# Mutating a minibinder against a Nudix hydrolase domain

The binder covers a surface made of the target's N-terminal helix, the face of several strands, and neighboring loops rich in glycine and proline. The target is a Nudix hydrolase domain-containing protein from Spirosomataceae, and the binder is a helical chain of 82 residues. All structures and effects on binding here come from computer prediction, not laboratory measurement.

Target sequence: MTDNLQQEIARKYGNKIRVRVCGCLLKDGKILLLRHEGIGPKGHYWNVPGGQPEKGESLKKALLREFEEETHLNVKIGGLLCQREFIQPPLHAIEFYFEVSFLGGEAKLGSDPENVVILSQLKWFSEAEFEQIDPESKPDFLKEYIQFG

Starting binder: SEAYRLLRRMRFSRRIRRALRRAVREAKRRVADGESTEEAKARLTYVVFDAAYDSFDDVGLGYLIQALRNASLDELEELARR

Structure prediction before any mutation:
């Protein structure tokens, strides 16, 4: 039967820690967020650009790559703002949030892979606009670490 | 339920939907064979998580895991038929 497959999956993730790097890009008093459809109680979630490092790739190099892929922007990766953990078996994840500075280009939403949740929108949010997003539909904790002004 | 409502709003790829349908069928078979509903749903959650691992960020995966655990097996079967 399929017992071995299910047990293999449980063992596969039992010792894995998922790492993501995320970037808080502020420009002209606004933060750049990407809308993810089909996530959260409200059917969407706004998040900062980011992704998983590849083996052998530094966190800052991975974030630079993810920014180019998701937004087409030229950016500089700055200092670490904070980290977060998600421990919800089988998920065990650590996210690192970095300051990001604009260097050039025009933000354009990157292409979605065929097998992932579709990124539907890219938008610059003012502080007031960020505050108006439902807390469950944004990384609300970032308000303690970022400065809009 | 609230969990089922959340799952209905999530956008699943063909790969994830296929995994969900397979996992629901297996879960129902195991419950019919005497496995507890909780244990069968835990197995289902792992199978769907594996299929979804590269598709969602951590927030999305967290919501997925919680919703799969909190929705009833009947609700998950209904979801799989959509």
């Amino acid at each position: 039967m399929t017992d071995n497959l299910q047990q293999e999956i449980a063992r596969k993730y039992g010792n894995k820690i998922r790492v993501r790097v995320c970037g808080c890009l502020l420009k002209d008093g606004k933060i750049l967020l990407l809308r993810h459809e089909g996530i959260g109680p409200k059917g969407h979630y706004w998040n900062v650009p980011g992704g998983q490092p590849e083996k052998g790739e530094s966190l800052k190099k991975a974030l630079l790559r993810e920014f180019e892929e998701e937004t087409h922007l030229n950016v500089k990766i700055g200092g670490l703002l904070c980290q977060r953990e998600f421990i919800q078996p089988p998920l065990h994840a650590i996210e690192f949030y970095f300051e990001v500075s604009f260097l050039g280009g025009e933000a354009k939403l990157g292409s979605d892979p065929e097998n992932v949740v579709i990124l539907s929108q890219l938008k610059w949010f003012s502080e007031a606009e960020f505050e108006q997003i439902d807390p469950e539909s944004k990384p609300d904790f970032l308000k303690e670490y970022i400065q809009f002004g | 339920s609230e969990a089922y409502r959340l799952l209905r709003r999530m956008r699943f790829s063909r790969r994830i939907r296929r995994a969900l349908r397979r996992a629901v069928r297996e879960a129902k078979r195991r419950v019919a064979d005497g496995e507890s509903t909780e244990e069968a749903k835990a197995r289902l959650t792992y199978v769907v998580f594996d299929a979804a691992y590269d598709s969602f960020d951590d927030v999305g995966l967290g919501y997925l895991i919680q919703a799969l655990r909190n929705a009833s097996l009947d609700e998950l079967e209904e979801l799989a038929r959509r």

Each step mutates the parent sequence, the best binder so far, and is judged against it.

## Step 1: L61F

Binder Leu61, in helix 4, rests against target Arg18 and Leu91. As a result of L61F, predicted affinity decreases sharply. No reliable complex emerges, perhaps because the rigid ring fits poorly where leucine sits. The parent sequence stays.

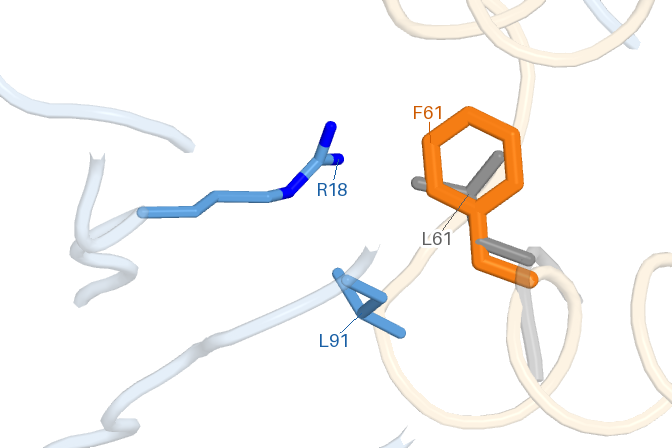
L61F beside target Arg18 and Leu91, with the old side chain gray, the new one orange and target residues blue. Dashes in these pictures mark polar contacts in a single prediction; the discussion ignores those that don't recur across predictions.

## Step 2: R30H, Y46H, L61I

Binder Arg30 in helix 2 grazes target Thr2, Tyr46 in helix 3 lies against target Ile9, Ala10 and Pro90, and Leu61 meets target Arg18 and Leu91. Basically, the trio pushes predicted binding far downward and is dropped. The binder's placement becomes uncertain. Two nonpolar contacts change at once, so no single mutation can be blamed.

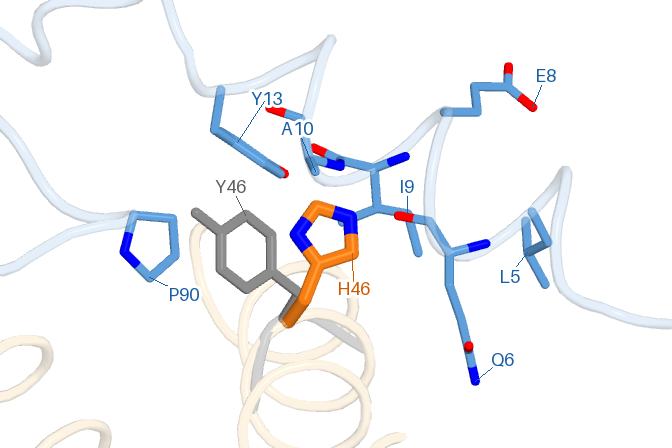
Y46H near target Ile9, Ala10 and Pro90.

## Step 3: D54V

Binder Asp54, in helix 3, only brushes target Gln52. With D54V, the binder is predicted to hold the target much less firmly, and the mutation is discarded. No dependable pose remains. So faint a contact hardly explains this, though valine's branching may disfavor the helix.

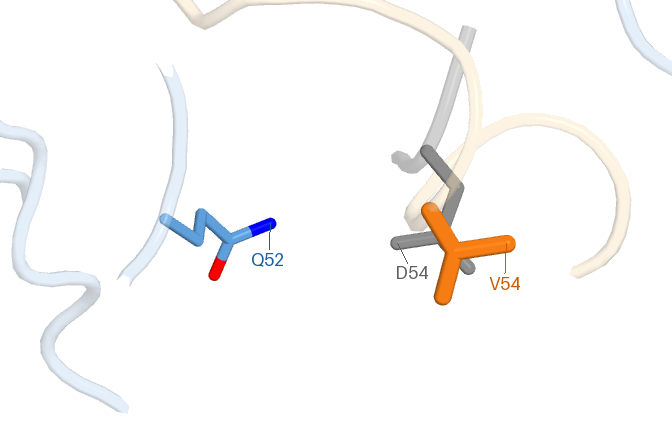
D54V near target Gln52.

## Step 4: R30Y, F49I, R69N

Binder Phe49, in helix 3, nestles against target Tyr13, Pro90 and Leu91, while Arg30 and Arg69 skim target Thr2 and Gln88, respectively. As a result of these mutations, computed affinity falls steeply, and none is kept. Docking becomes uncertain. Losing the ring at 49 is a plausible cause, but it is not tested alone.

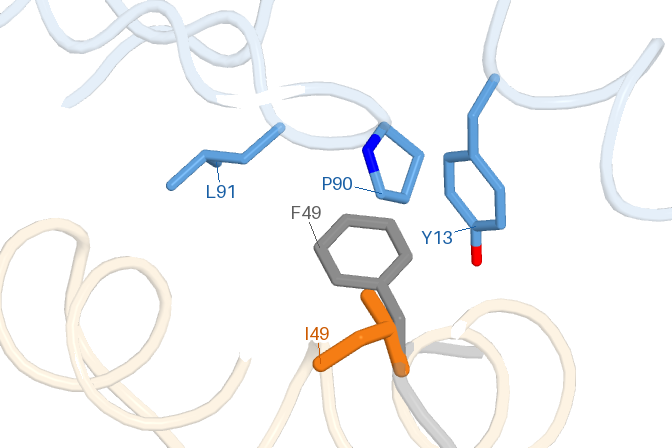
F49I beside target Tyr13, Pro90 and Leu91.

## Step 5: E26V

Binder Glu26, in helix 2, has no lasting contact with the target. Basically, E26V drives predicted binding far downward, so the parent sequence stands. There is no trustworthy pose, and the contacts offer no explanation.

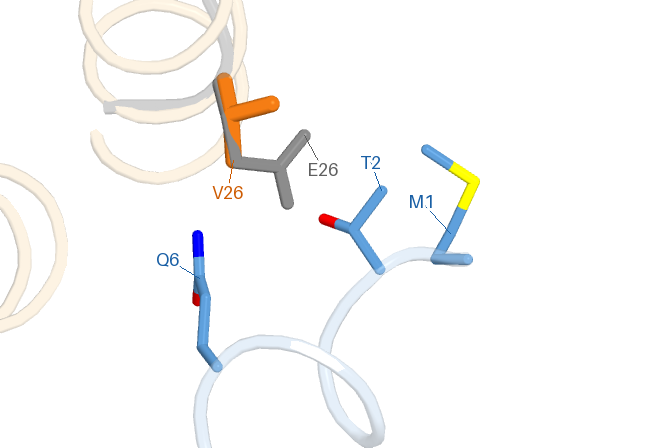
E26V with target Met1, Thr2 and Gln6.

## Step 6: G60T

Binder Gly60, in helix 4, lightly touches target Ile39. With G60T, the modelled hold on the target is much weaker, and glycine stays. The complex cannot be placed reliably, possibly because there is little room here for a branched side chain.

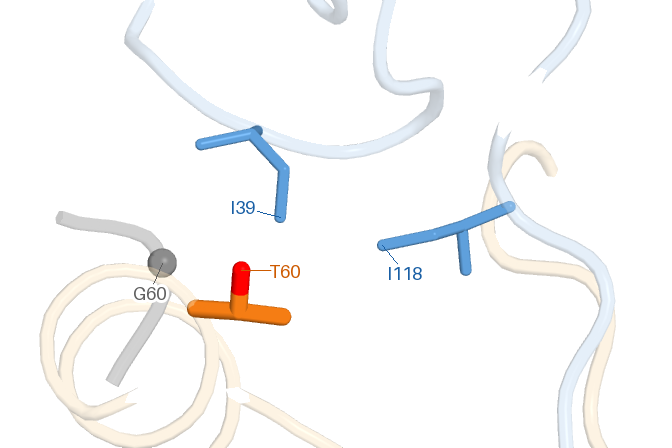
G60T near target Ile39 and Ile118.

## Step 7: L61T

Binder Leu61, against target Arg18 and Leu91, now becomes smaller and more polar. As a result of L61T, predicted affinity drops sharply, and leucine is retained. Again no credible pose appears. Since phenylalanine also fares badly, the site probably needs leucine's size and shape as well as its nonpolar character.

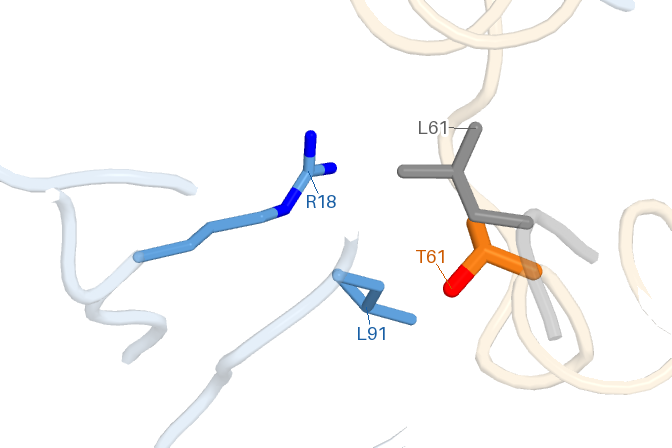
L61T beside target Arg18 and Leu91.

## Step 8: Y53F, S55R, F56Y

Binder Tyr53 leans on target Tyr13 and Arg18, Ser55 grazes target Val116, and Phe56, in the following loop, meets target Ile39. Both aromatic residues also form backbone hydrogen bonds with target Arg18. Basically, the set sends expected binding far downward and is rejected. With no reliable pose, the effects of shifting a hydroxyl and adding a bulky charge cannot be separated.

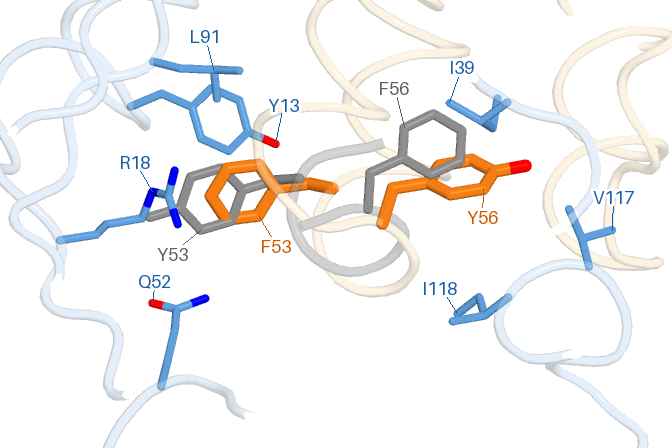
Y53F and F56Y around target Tyr13, Arg18 and Ile39.

## Step 9: G62H

Binder Gly62, in helix 4, scarcely reaches target Gln88 and Leu91. With G62H, the binder is predicted to hold the target more firmly, and this becomes the parent sequence. His62 settles against target Phe86 and Gln88, although some contacts elsewhere loosen. Its ring probably fills space that glycine leaves empty, and suits neighbors that are partly aromatic, partly polar.

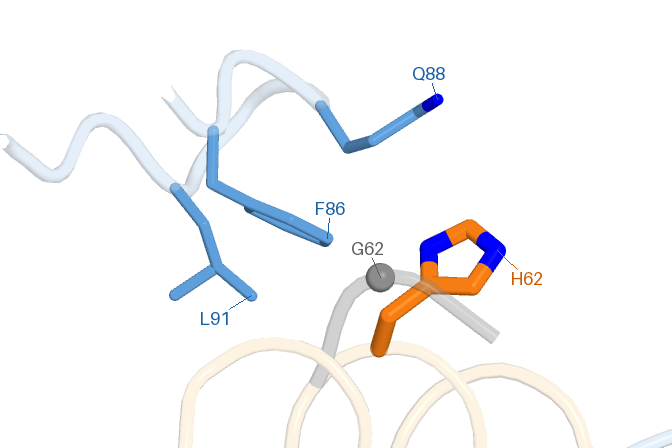
G62H beside target Phe86, Gln88 and Leu91.

## Step 10: D57S

Binder Asp57, in the loop before helix 4, hydrogen-bonds to target Asn47. As a result of D57S, predicted affinity increases, and serine is carried forward. Ser57 only brushes target Arg18, Arg20 and Asn47, while binder Val59 gains contact with target Ile39. A small neutral residue may be easier to bury than a second carboxylate beside binder Asp58, which already lies near target Glu95.

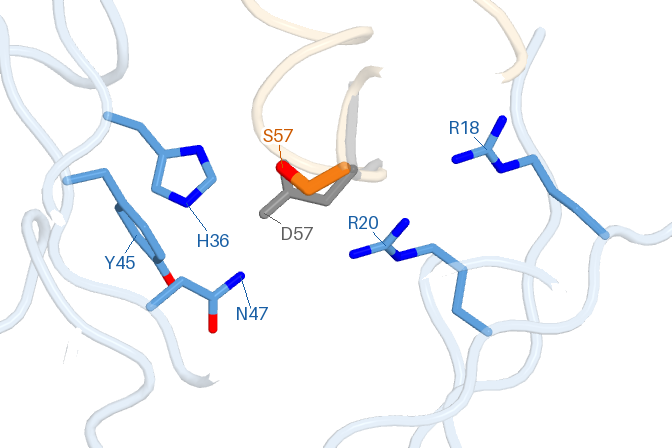
D57S near target Arg18, Arg20 and Asn47.

## Step 11: D54A, S55Q, L61Y

In the current parent sequence, Asp54 hydrogen-bonds to target Gln52, Ser55 contacts target Val117, and Leu61 rests on target Leu91. Basically, these mutations push computed binding far downward and are set aside. No convincing complex forms. This fits the earlier sensitivity of positions 54 and 61 without singling out either.

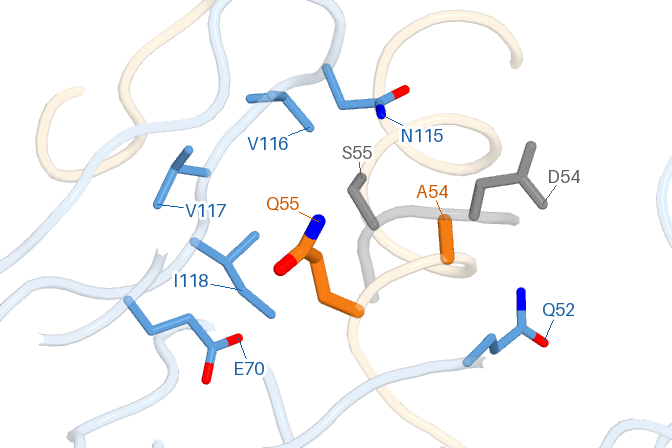
S55Q and D54A near target Gln52, Val116 and Val117.

## Step 12: R11P, F49Y, D50A

Binder Arg11, in the loop after helix 1, contacts target Ile118 and Ser120 and hydrogen-bonds to the Leu119 backbone. Phe49 meets target Ile9, Tyr13 and Leu91, while Asp50 forms a salt bridge with target Lys12 and a hydrogen bond with Tyr13. With all three mutations, the predicted hold is much firmer, giving a new parent sequence.

The binder shifts. Pro11 lies against target Gly38 and Val116, Tyr49 against Tyr13, Pro90 and Leu91, and Ala50 against Ile9 and Tyr13. Binder Arg9 moves away from target Arg35 and Glu37 and hydrogen-bonds to the Pro41 backbone. Compact nonpolar residues may allow closer seating than charged ones, but the credit belongs to the set.

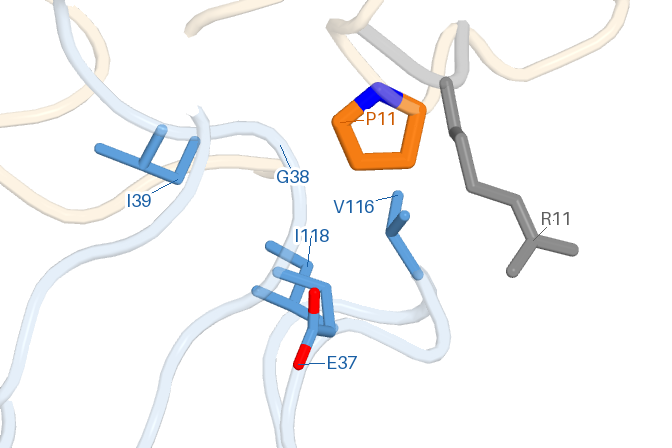
R11P near target Gly38, Val116 and Ile118.

## Step 13: R43T, A50Y, Y63K

Binder Arg43, in helix 3, pairs with target Asp3 and touches Gln6, and Ala50 sits on target Ile9 and Tyr13. Tyr63, in helix 4, covers target Gly40 and Pro41 and hydrogen-bonds to the Glu136 backbone. As a result of this combination, predicted affinity plunges, and the parent sequence stays. The pose is unreliable. Crowding at 50 or losing the ring at 63 could each contribute.

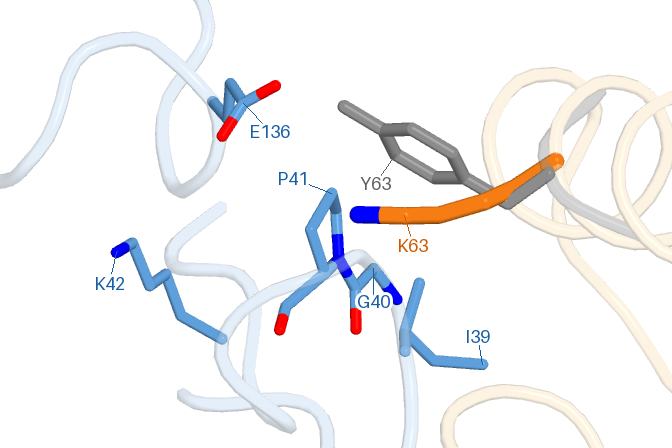
Y63K near target Gly40, Pro41 and Glu136.

## Step 14: R43W

Binder Arg43, with its salt bridge to target Asp3 and contact with Gln6, now changes alone. Basically, R43W leaves predicted binding about where it is, and is not adopted. Trp43 keeps the Gln6 contact without the salt bridge, suggesting that this charge pair adds little or that the ring compensates.

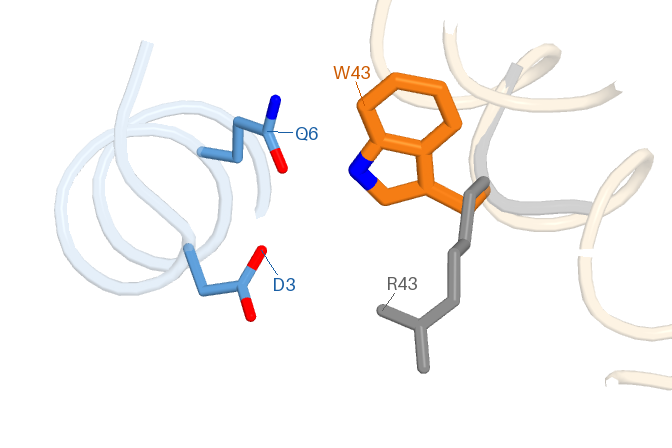
R43W beside target Asp3 and Gln6.

## Step 15: P11R, Y46K, A50D

Binder Pro11 touches target Gly38 and Val116, Tyr46 covers target Ile9, Ala10 and Pro90, and Ala50 meets target Ile9 and Tyr13. With these mutations, the modelled hold is far weaker, and none is kept.

The binder shifts, bringing Arg11 against target Glu37, Ile118 and Ser120 and Lys46 against target Lys12 and Tyr13, while Asp50 loses steady contact. Charges seem poorly suited to the largely nonpolar patch, but Y46K prevents reading this as a simple reversal of step 12.

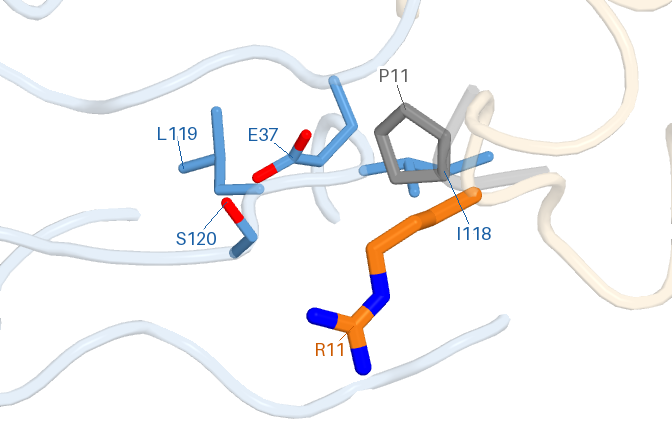
P11R near target Glu37, Ile118 and Ser120.

## Step 16: P11K, E26V, F56H

Binder Pro11 sits on target Gly38 and Val116, Glu26 grazes target Thr2, and Phe56 contacts target Ile39 and forms a backbone hydrogen bond with Arg18. As a result of the trio, expected affinity decreases greatly, and the parent sequence stands. No dependable pose emerges. E26V is already damaging alone in step 5, so this says little about the other two.

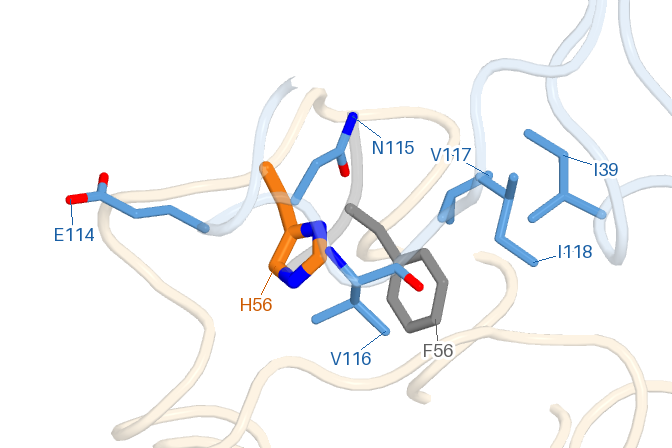
F56H near target Ile39, Val116 and Ile118.

## Step 17: R30K

Binder Arg30 now forms a salt bridge with target Asp3. Basically, R30K moves predicted binding neither up nor down to any clear degree, and arginine stays. Lys30 merely skims target Thr2, so this peripheral salt bridge seems dispensable.

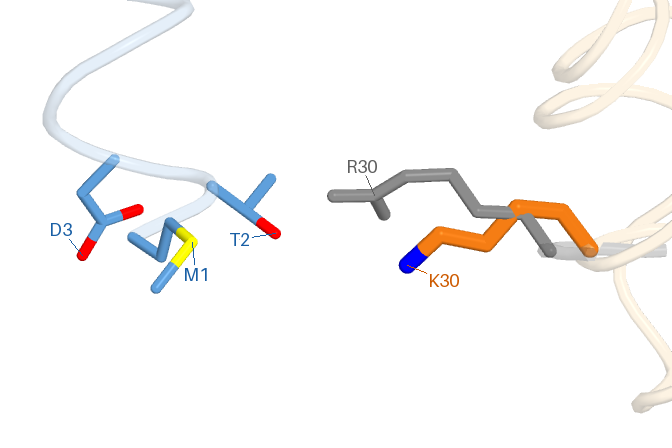
R30K near target Thr2 and Asp3.

## What the target wants

The best design is the one from step 12, carrying R11P, F49Y, D50A, D57S and G62H. It has a confidently modelled interface and is predicted to bind far better than the starting binder.

Final binder: SEAYRLLRRMPFSRRIRRALRRAVREAKRRVADGESTEEAKARLTYVVYAAAYDSFSDVGLHYLIQALRNASLDELEELARR

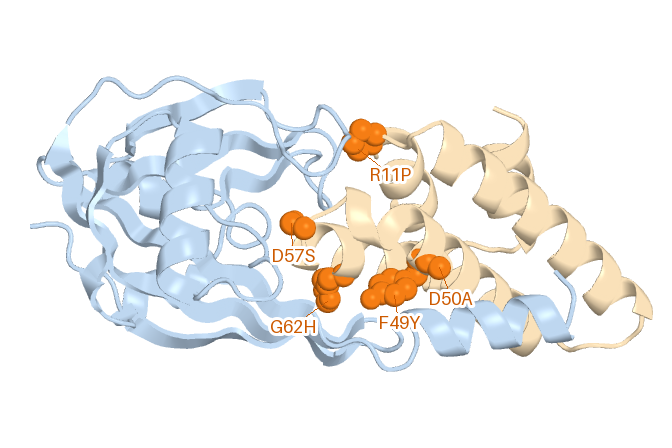
The final complex, with the target pale blue, the binder pale orange and side chains that differ from the start as orange spheres.

The predictions favor a largely nonpolar face over target Ile9, Tyr13, Pro90 and Leu91, supplied by binder Tyr46, Tyr49, Tyr53, Leu61 and Ile65. Leucine at 61 has the clearest support, as both larger and smaller replacements fare badly alone. Histidine at 62 suits target Phe86 and Gln88, and neutral serine is preferred to aspartate at 57. Pro11, Tyr49 and Ala50 are favored as a group.

Binder Phe56 and Tyr63 cover the target loop from Ile39 to Pro41, Val59 meets target Tyr45 and Phe86, and Asp58 pairs with target Arg18, though none is tested alone. The peripheral salt bridges from binder positions 30 and 43 each appear optional. The predictions argue against threonine at 60, valine at 26 or 54 and, more tentatively, charged residues at 46 and 50.